# Substitutions in a minibinder against a uracil-DNA glycosylase-like protein

The target was a bacterial uracil-DNA glycosylase-like domain-containing protein.

Target sequence: MAKKREAVEFSYSFETLADYLCAGLDVISIGLNPSLNSVRDGFYFATPQNRFWRALNGSGLVDEPIEPSVAGVERLFHEHGIGFTDVVKRPTNSGSKLRAADYREWSPILHDRLLQFQPQVAWFHGKQAYSNYLRYTQNVRVPSIEWGEQSERIGNSMVFVTPNPSPANAAFSLQVLTEWDQRLKTLLQV

Starting binder sequence: SDIDIAGMMEDDGEMFITNTMLDIEDLETSGIAGTPASLRRQAQLRALLRALQEAYEAKKRASQ

Here is the predicted structure of the unmutated complex.
Amino acid sequence: MAKKREAVEFSYSFETLADYLCAGLDVISIGLNPSLNSVRDGFYFATPQNRFWRALNGSGLVDEPIEPSVAGVERLFHEHGIGFTDVVKRPTNSGSKLRAADYREWSPILHDRLLQFQPQVAWFHGKQAYSNYLRYTQNVRVPSIEWGEQSERIGNSMVFVTPNPSPANAAFSLQVLTEWDQRLKTLLQV
Amino acid sequence: SDIDIAGMMEDDGEMFITNTMLDIEDLETSGIAGTPASLRRQAQLRALLRALQEAYEAKKRASQ
């Protein structure tokens, strides 16, 4: 029988993607902020050209391919221990529209949630997501970040940083993104 | 296969641009935003931002 868990609900004064957060997760997927397309469709990484789902399905993190959908996110959460949230919960059509005030407001909230839930791995999608989180929670201007596992932890959580799967990030192929997801799988097994 | 570090520098370039934009915005909202010293630093940061954006675009064109 599949393990059952329930997401802790958080309320927002604006329409955004629900968080999939609780204790005991293997990994929390952390994007920079929701896209307007994803909010409209109601699930994470909903833009058809986004490589998140194809990379995940090709990586071995799941037993069989999961269709991009609300139900798909719920399966990842309930059956595979994969949570979902963002550094900034305010949706935009481009991450370049985020401002210092957004990161100043939302990064500390994410930090408190990560310390509350303590996943095995905090998985940031892109160096900007992780860098901006650090800037407004640790008061650190990070000149460079390496891909993959970071030397610093968030509480007891390992930190894993991989390229943003957004189609706007043309520098990284689906194959490269899939290989990073395979490395995440390996990290979780140790 | 090894991941191309040069390709990651394009992503790092965007991070440096973002950091400079955030420096400007943090300074603009500070209690010292209007002082002559702060205004000079804001101008220096905007010049840096322009130079970084130009370098990033030039690097992107060269990689195509």

All structures and effects on binding were computed predictions, not measurements.

## D11->N, E25->K, T29->L

For D11->N, E25->K and T29->L, the model expected binding to fall sharply. In the binder's first helix, D11 had rested against target W147, and E25 against target R99 and A100, while T29 grazed target R104. The candidate could not be placed reliably, but lysine beside R99 may have introduced charge repulsion.

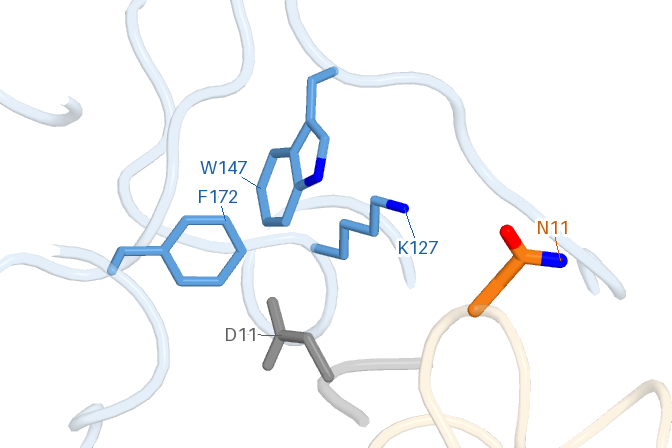
D11->N overlaid on the earlier pose near target K127, W147 and F172, with the old side chain gray, the new one orange and target residues blue. In every panel, a dashed line is a polar contact in that particular model; the description keeps to bonds found in a majority of the models.

## M8->I

If tested, M8->I was predicted to come out level with the starting design, which was retained. This loop methionine had lain against target W147 and F172, whereas isoleucine made no lasting contact, suggesting that this packing was dispensable.

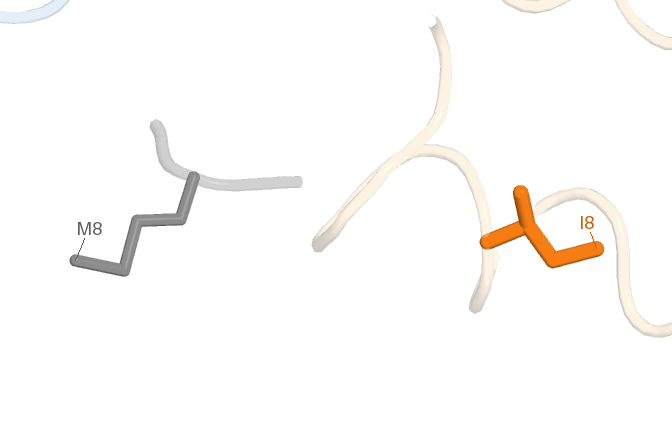
M8->I, with the old binder overlaid on the new pose and no target residue close enough to draw.

## I3->F, M15->S, L22->Y

Modelling of I3->F, M15->S and L22->Y placed the candidate far below the starting design, without a dependable pose. Binder I3 had contacted target V176, M15 target S131, and L22 target A100, Y103 and R135. Serine may have offered too little nonpolar surface, or tyrosine too much bulk.

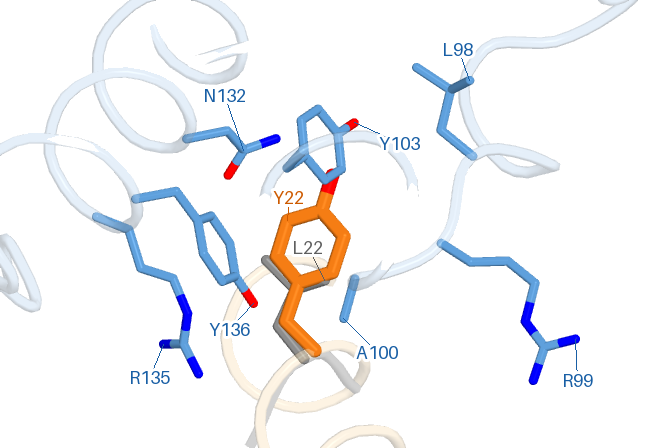
L22->Y overlaid on the earlier pose near target A100, Y103, R135 and Y136.

## G13->P, F16->N, T18->I, D26->L

For G13->P, F16->N, T18->I and D26->L, predicted binding dropped steeply, and placement was uncertain. Of these binder residues, only D26 had been firmly engaged, forming salt bridges with target R104 and R135 and a hydrogen bond to Y136. Leucine can make neither interaction, and proline may also have disrupted the first helix.

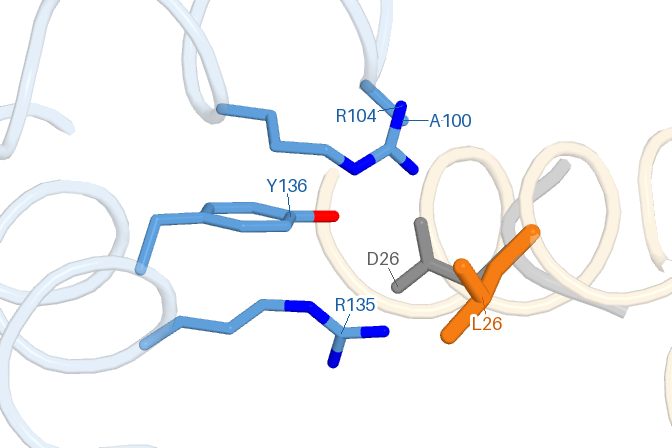
D26->L overlaid on the earlier pose near target R104, R135 and Y136.

## D12->V, D23->L, E25->W

A test of D12->V, D23->L and E25->W was expected to leave the candidate far behind the starting design. Binder D12 had paired with target K127, and D23 with target R135 and R141. No reliable pose emerged, plausibly because hydrophobic side chains replaced acids facing a basic surface.

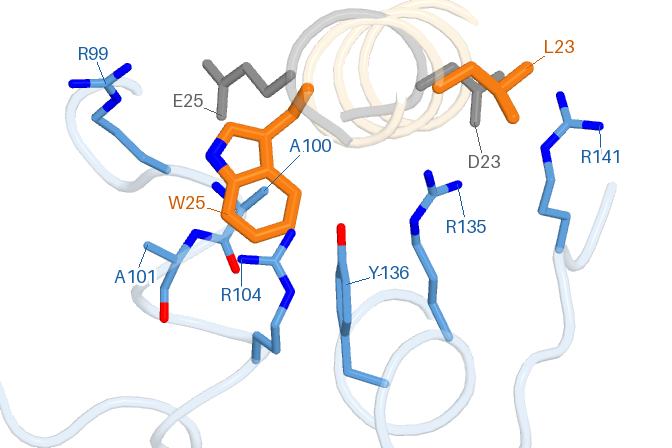
E25->W and D23->L overlaid on the earlier pose near target R99, A100, R135 and R141.

## D12->Y, L22->I, D26->E

Modelling ranked D12->Y, L22->I and D26->E below the starting design and left the pose unresolved. Tyrosine removed the charge that had paired with target K127. The other substitutions were conservative, although isoleucine's branching or glutamate's extra length might have fitted poorly around target R135.

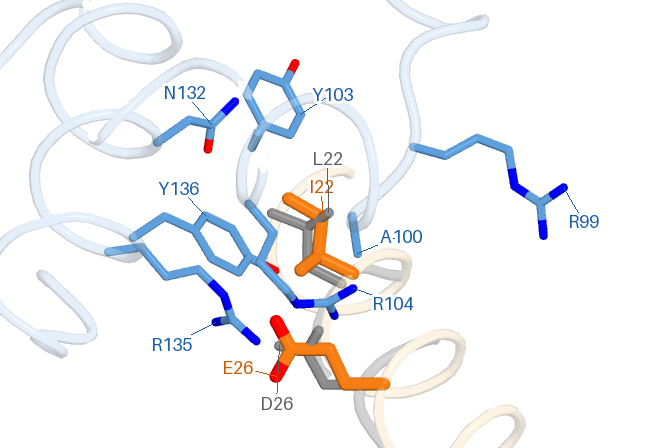
D26->E and L22->I overlaid on the earlier pose near target Y103, R104 and R135.

## I3->L, D23->S, D26->A

For I3->L, D23->S and D26->A, the model expected binding to fall and found no convincing placement. The two binder aspartates had together engaged target R104, R135 and R141. Losing those charges probably mattered more than the mild loop change beside target V176, although the effects were not separated.

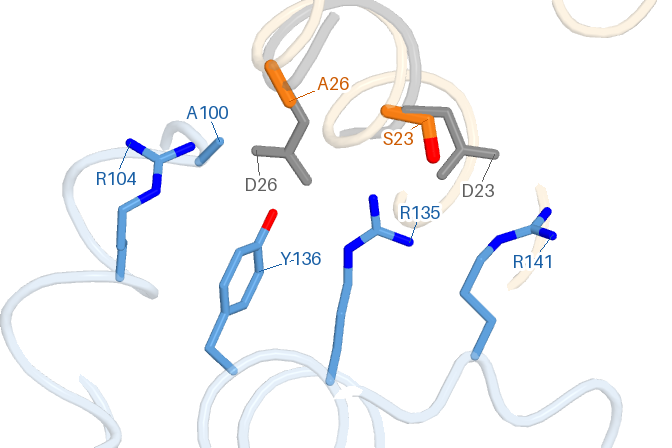
D26->A and D23->S overlaid on the earlier pose near target R104, R135 and R141.

## G7->D, D12->E, E14->N, L22->I

If tested, G7->D, D12->E, E14->N and L22->I were predicted to trail the starting design by a wide margin. Binder G7 and E14 had only brushed the target, whereas D12 paired with target K127 and L22 lay against target Y103. Altered side-chain shape may have disturbed these contacts, but the pose was too uncertain to tell.

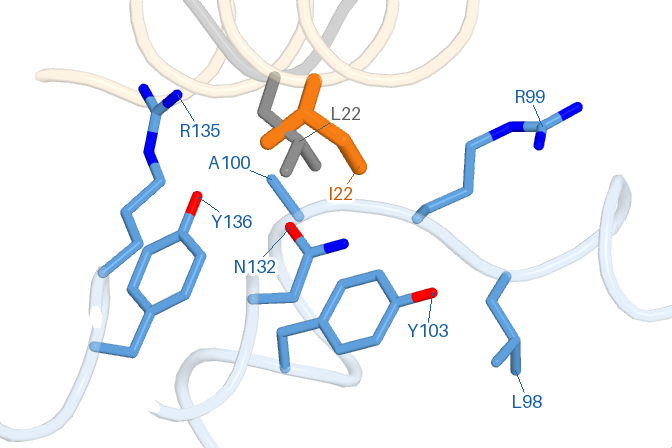
L22->I near target A100, Y103, R135 and Y136.

## D11->W, F16->T, E25->K, D26->S

Modelling placed D11->W, F16->T, E25->K and D26->S far below the starting design, with no trustworthy pose. The binder lost three acids and gained a lysine, which likely suited target R99, R104 and R135 poorly. Tryptophan may also have crowded target W147.

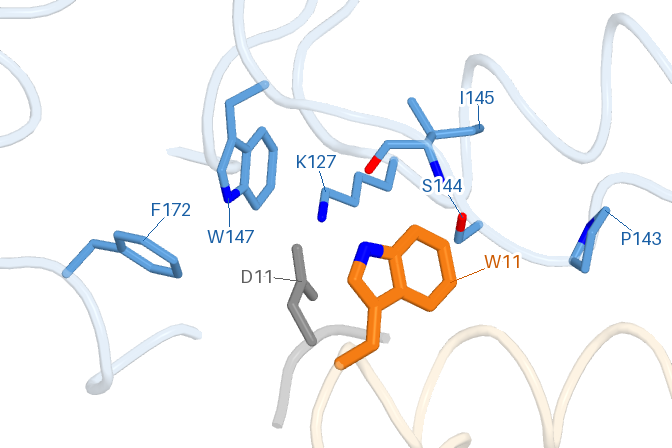
D11->W overlaid on the earlier pose near target K127, W147 and F172.

## M8->I, N19->Y, D23->R

For M8->I, N19->Y and D23->R, binding was expected to fall greatly, and the pose was unsettled. M8->I had been neutral alone, which pointed to the other two. Arginine put positive charge where binder D23 had paired with target R135 and R141, and tyrosine added bulk where N19 had skimmed target S131 and N132.

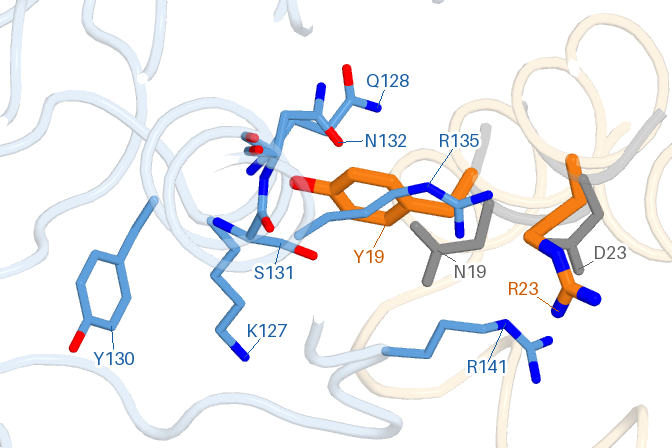
N19->Y and D23->R overlaid on the earlier pose near target S131, N132, R135 and R141.

## G7->I, F16->L, D26->Y

In a test, G7->I, F16->L and D26->Y were expected to come out behind the starting design. Binder G7 had lightly touched target A171 and F172, and F16 had no regular partner. Placement was unreliable, but losing the salt bridges from D26 to target R104 and R135 was a plausible cause.

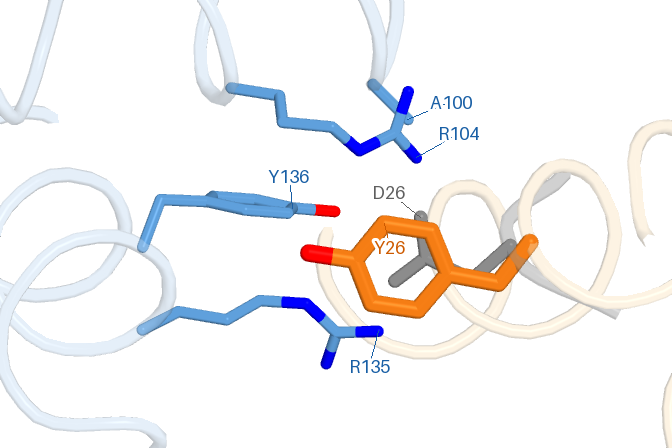
D26->Y overlaid on the earlier pose near target R104, R135 and Y136.

## F16->H

Modelling of F16->H placed it far above the starting design, making it the best design so far. Neither side chain at this first-helix position contacted the target consistently, so direct contacts did not explain the gain.

The pose shifted, however. Binder D11 gained a salt bridge with target K127, while D12 packed against that lysine and hydrogen-bonded to its backbone. Further along the helix, E25 lost its packing against target R99, and D26 its bonds to target R104 and Y136. The more polar histidine may have acted indirectly, favoring closer seating around K127.

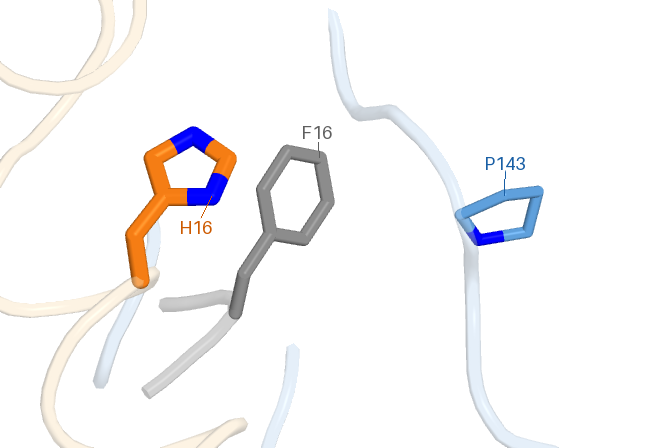
F16->H near target P143.

## T18->S, A58->Q, S63->R

For T18->S, A58->Q and S63->R, added to F16->H, the model expected binding to rise, and all three were carried forward. Binder S18 kept threonine's packing against target Q128 but hydrogen-bonded to target N132 instead of Q128. In the second helix, the longer R63 lay against target A170, which serine had only grazed, while Q58 had no stable partner.

Packing was lost between binder E14 and target Q128, and between binder K59 and target A170. The contacts of S18 or R63 may have outweighed these losses, but neither substitution was examined alone.

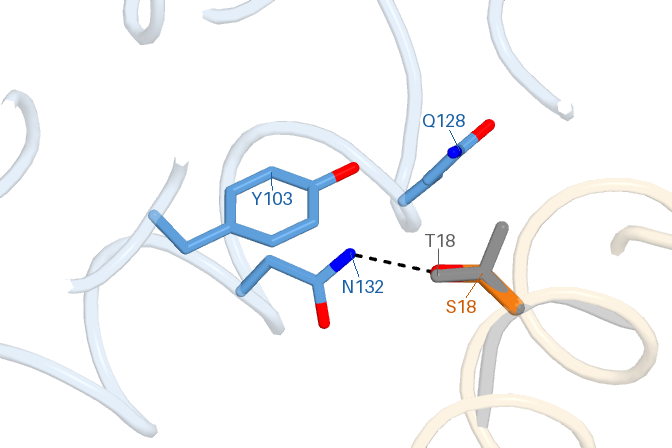
T18->S near target Y103, Q128 and N132.

## E10->R, E14->Q, D26->N, Y56->K

If tested, E10->R, E14->Q, D26->N and Y56->K were predicted to come out far behind the best design so far. Binder position 10 remained marginal beside target F172. The other substitutions removed, respectively, a hydrogen bond to target N164, a salt bridge with R135 and a hydrogen bond to the A168 backbone. These losses, together with a more positive binder facing a basic site, could account for the decline.

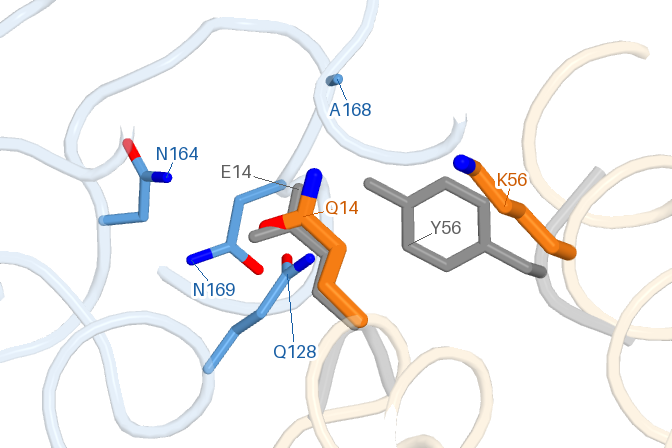
E14->Q and Y56->K near target Q128, N164, A168 and N169.

## M8->L

Modelling put M8->L far below the best design so far. In this background, neither methionine nor leucine held a lasting target contact, and binder D26 even regained its salt bridge with target R104. The contacts did not explain the result.

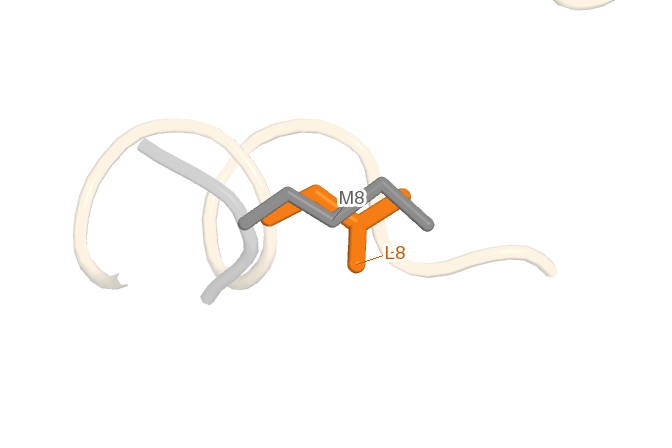
M8->L, with no target residue close enough to draw.

## M8->L, M9->D, T20->V

For M8->L, M9->D and T20->V, predicted binding fell relative to the best design so far. Binder M9 had brushed target A171, whereas D9 settled against target F172. V20 just reached target R141, and binder E10 gained hydrogen bonds to the target backbone at A170 and A171.

However, binder D11 lost its salt bridge with target K127, and D12 lost its hydrogen bond to that residue's backbone and its packing against target W147. M8->L, unfavorable alone, may have contributed to the decline.

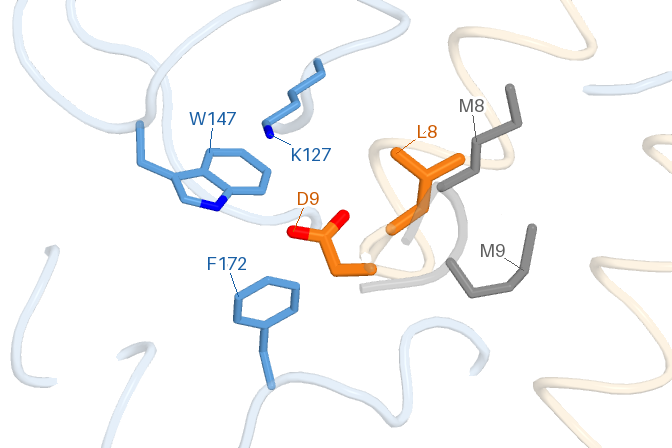
M9->D and M8->L near target K127, W147 and F172.

## M9->D, I24->L, I32->T, Q44->E

A test of M9->D, I24->L, I32->T and Q44->E was expected to put the candidate ahead of the best design so far, and all four were kept. Binder D9 lay against both target A171 and F172, while the other three positions had no regular target contact before or after.

Binder D11 exchanged its salt bridge with target K127 for hydrogen bonds to the backbone of target K127 and N164 and packing against W147. D12 lost its packing and backbone hydrogen bond at K127. The short D9 side chain may have helped reseat the start of the helix, although the distant substitutions could also have contributed.

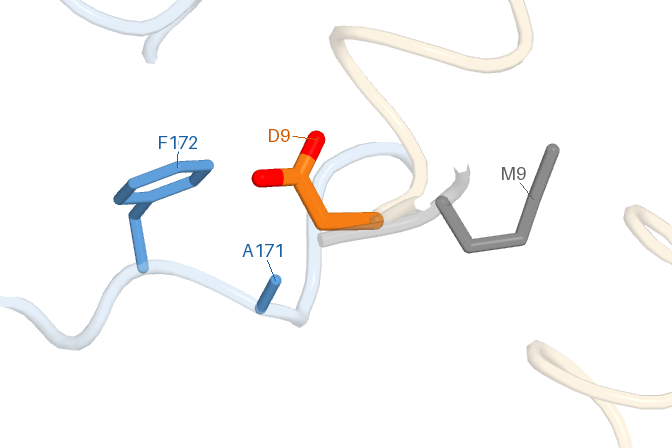
M9->D near target A171 and F172.

## The final design and the target's preferences

The best design overall combined M9->D, F16->H, T18->S, I24->L, I32->T, Q44->E, A58->Q and S63->R. It was predicted to bind far better than the starting design, with a confidently modelled interface.

Final binder sequence: SDIDIAGMDEDDGEMHISNTMLDLEDLETSGTAGTPASLRRQAELRALLRALQEAYEQKKRARQ

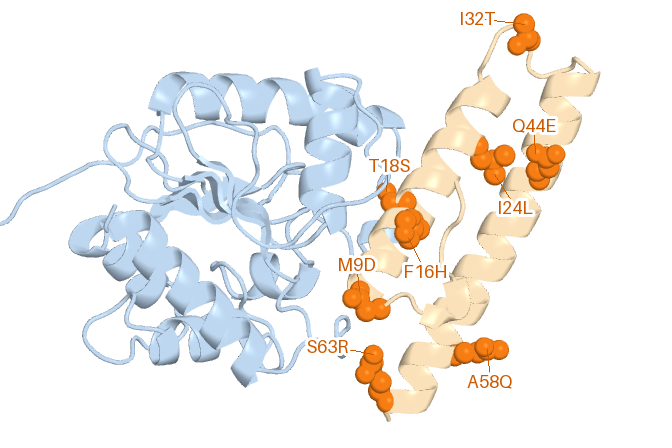
The final complex, with the target pale blue, the binder pale orange and side chains differing from the start as orange spheres.

The predictions favored an acidic first helix facing the target's basic residues. Binder D12 paired with target K127, D23 with target R135 and R141, E25 with target R99, and D26 with target R104, R135 and R141. Binder D11 supplied hydrogen bonds to target K127, N164 and N169.

Between these acids, the model favored medium-sized nonpolar side chains: binder M15 against target K127, Q128, S131 and I145, and L22 against target A100, Y103, R135 and Y136. The small hydroxyl side chain of binder S18 reached target Q128 and N132, while binder D9 and R63 covered the target loop from A170 to F172. Histidine at binder position 16 gave the only gain attributable to a single substitution, despite lacking a lasting contact.

The predictions disfavored leucine at binder position 8 and every candidate that replaced D11, D12, M15, L22, D23, E25 or D26, even conservatively. Those seven positions were only changed alongside others, so the evidence favored preserving the acidic face and its nonpolar center as a whole, and avoiding added positive charge or bulk there.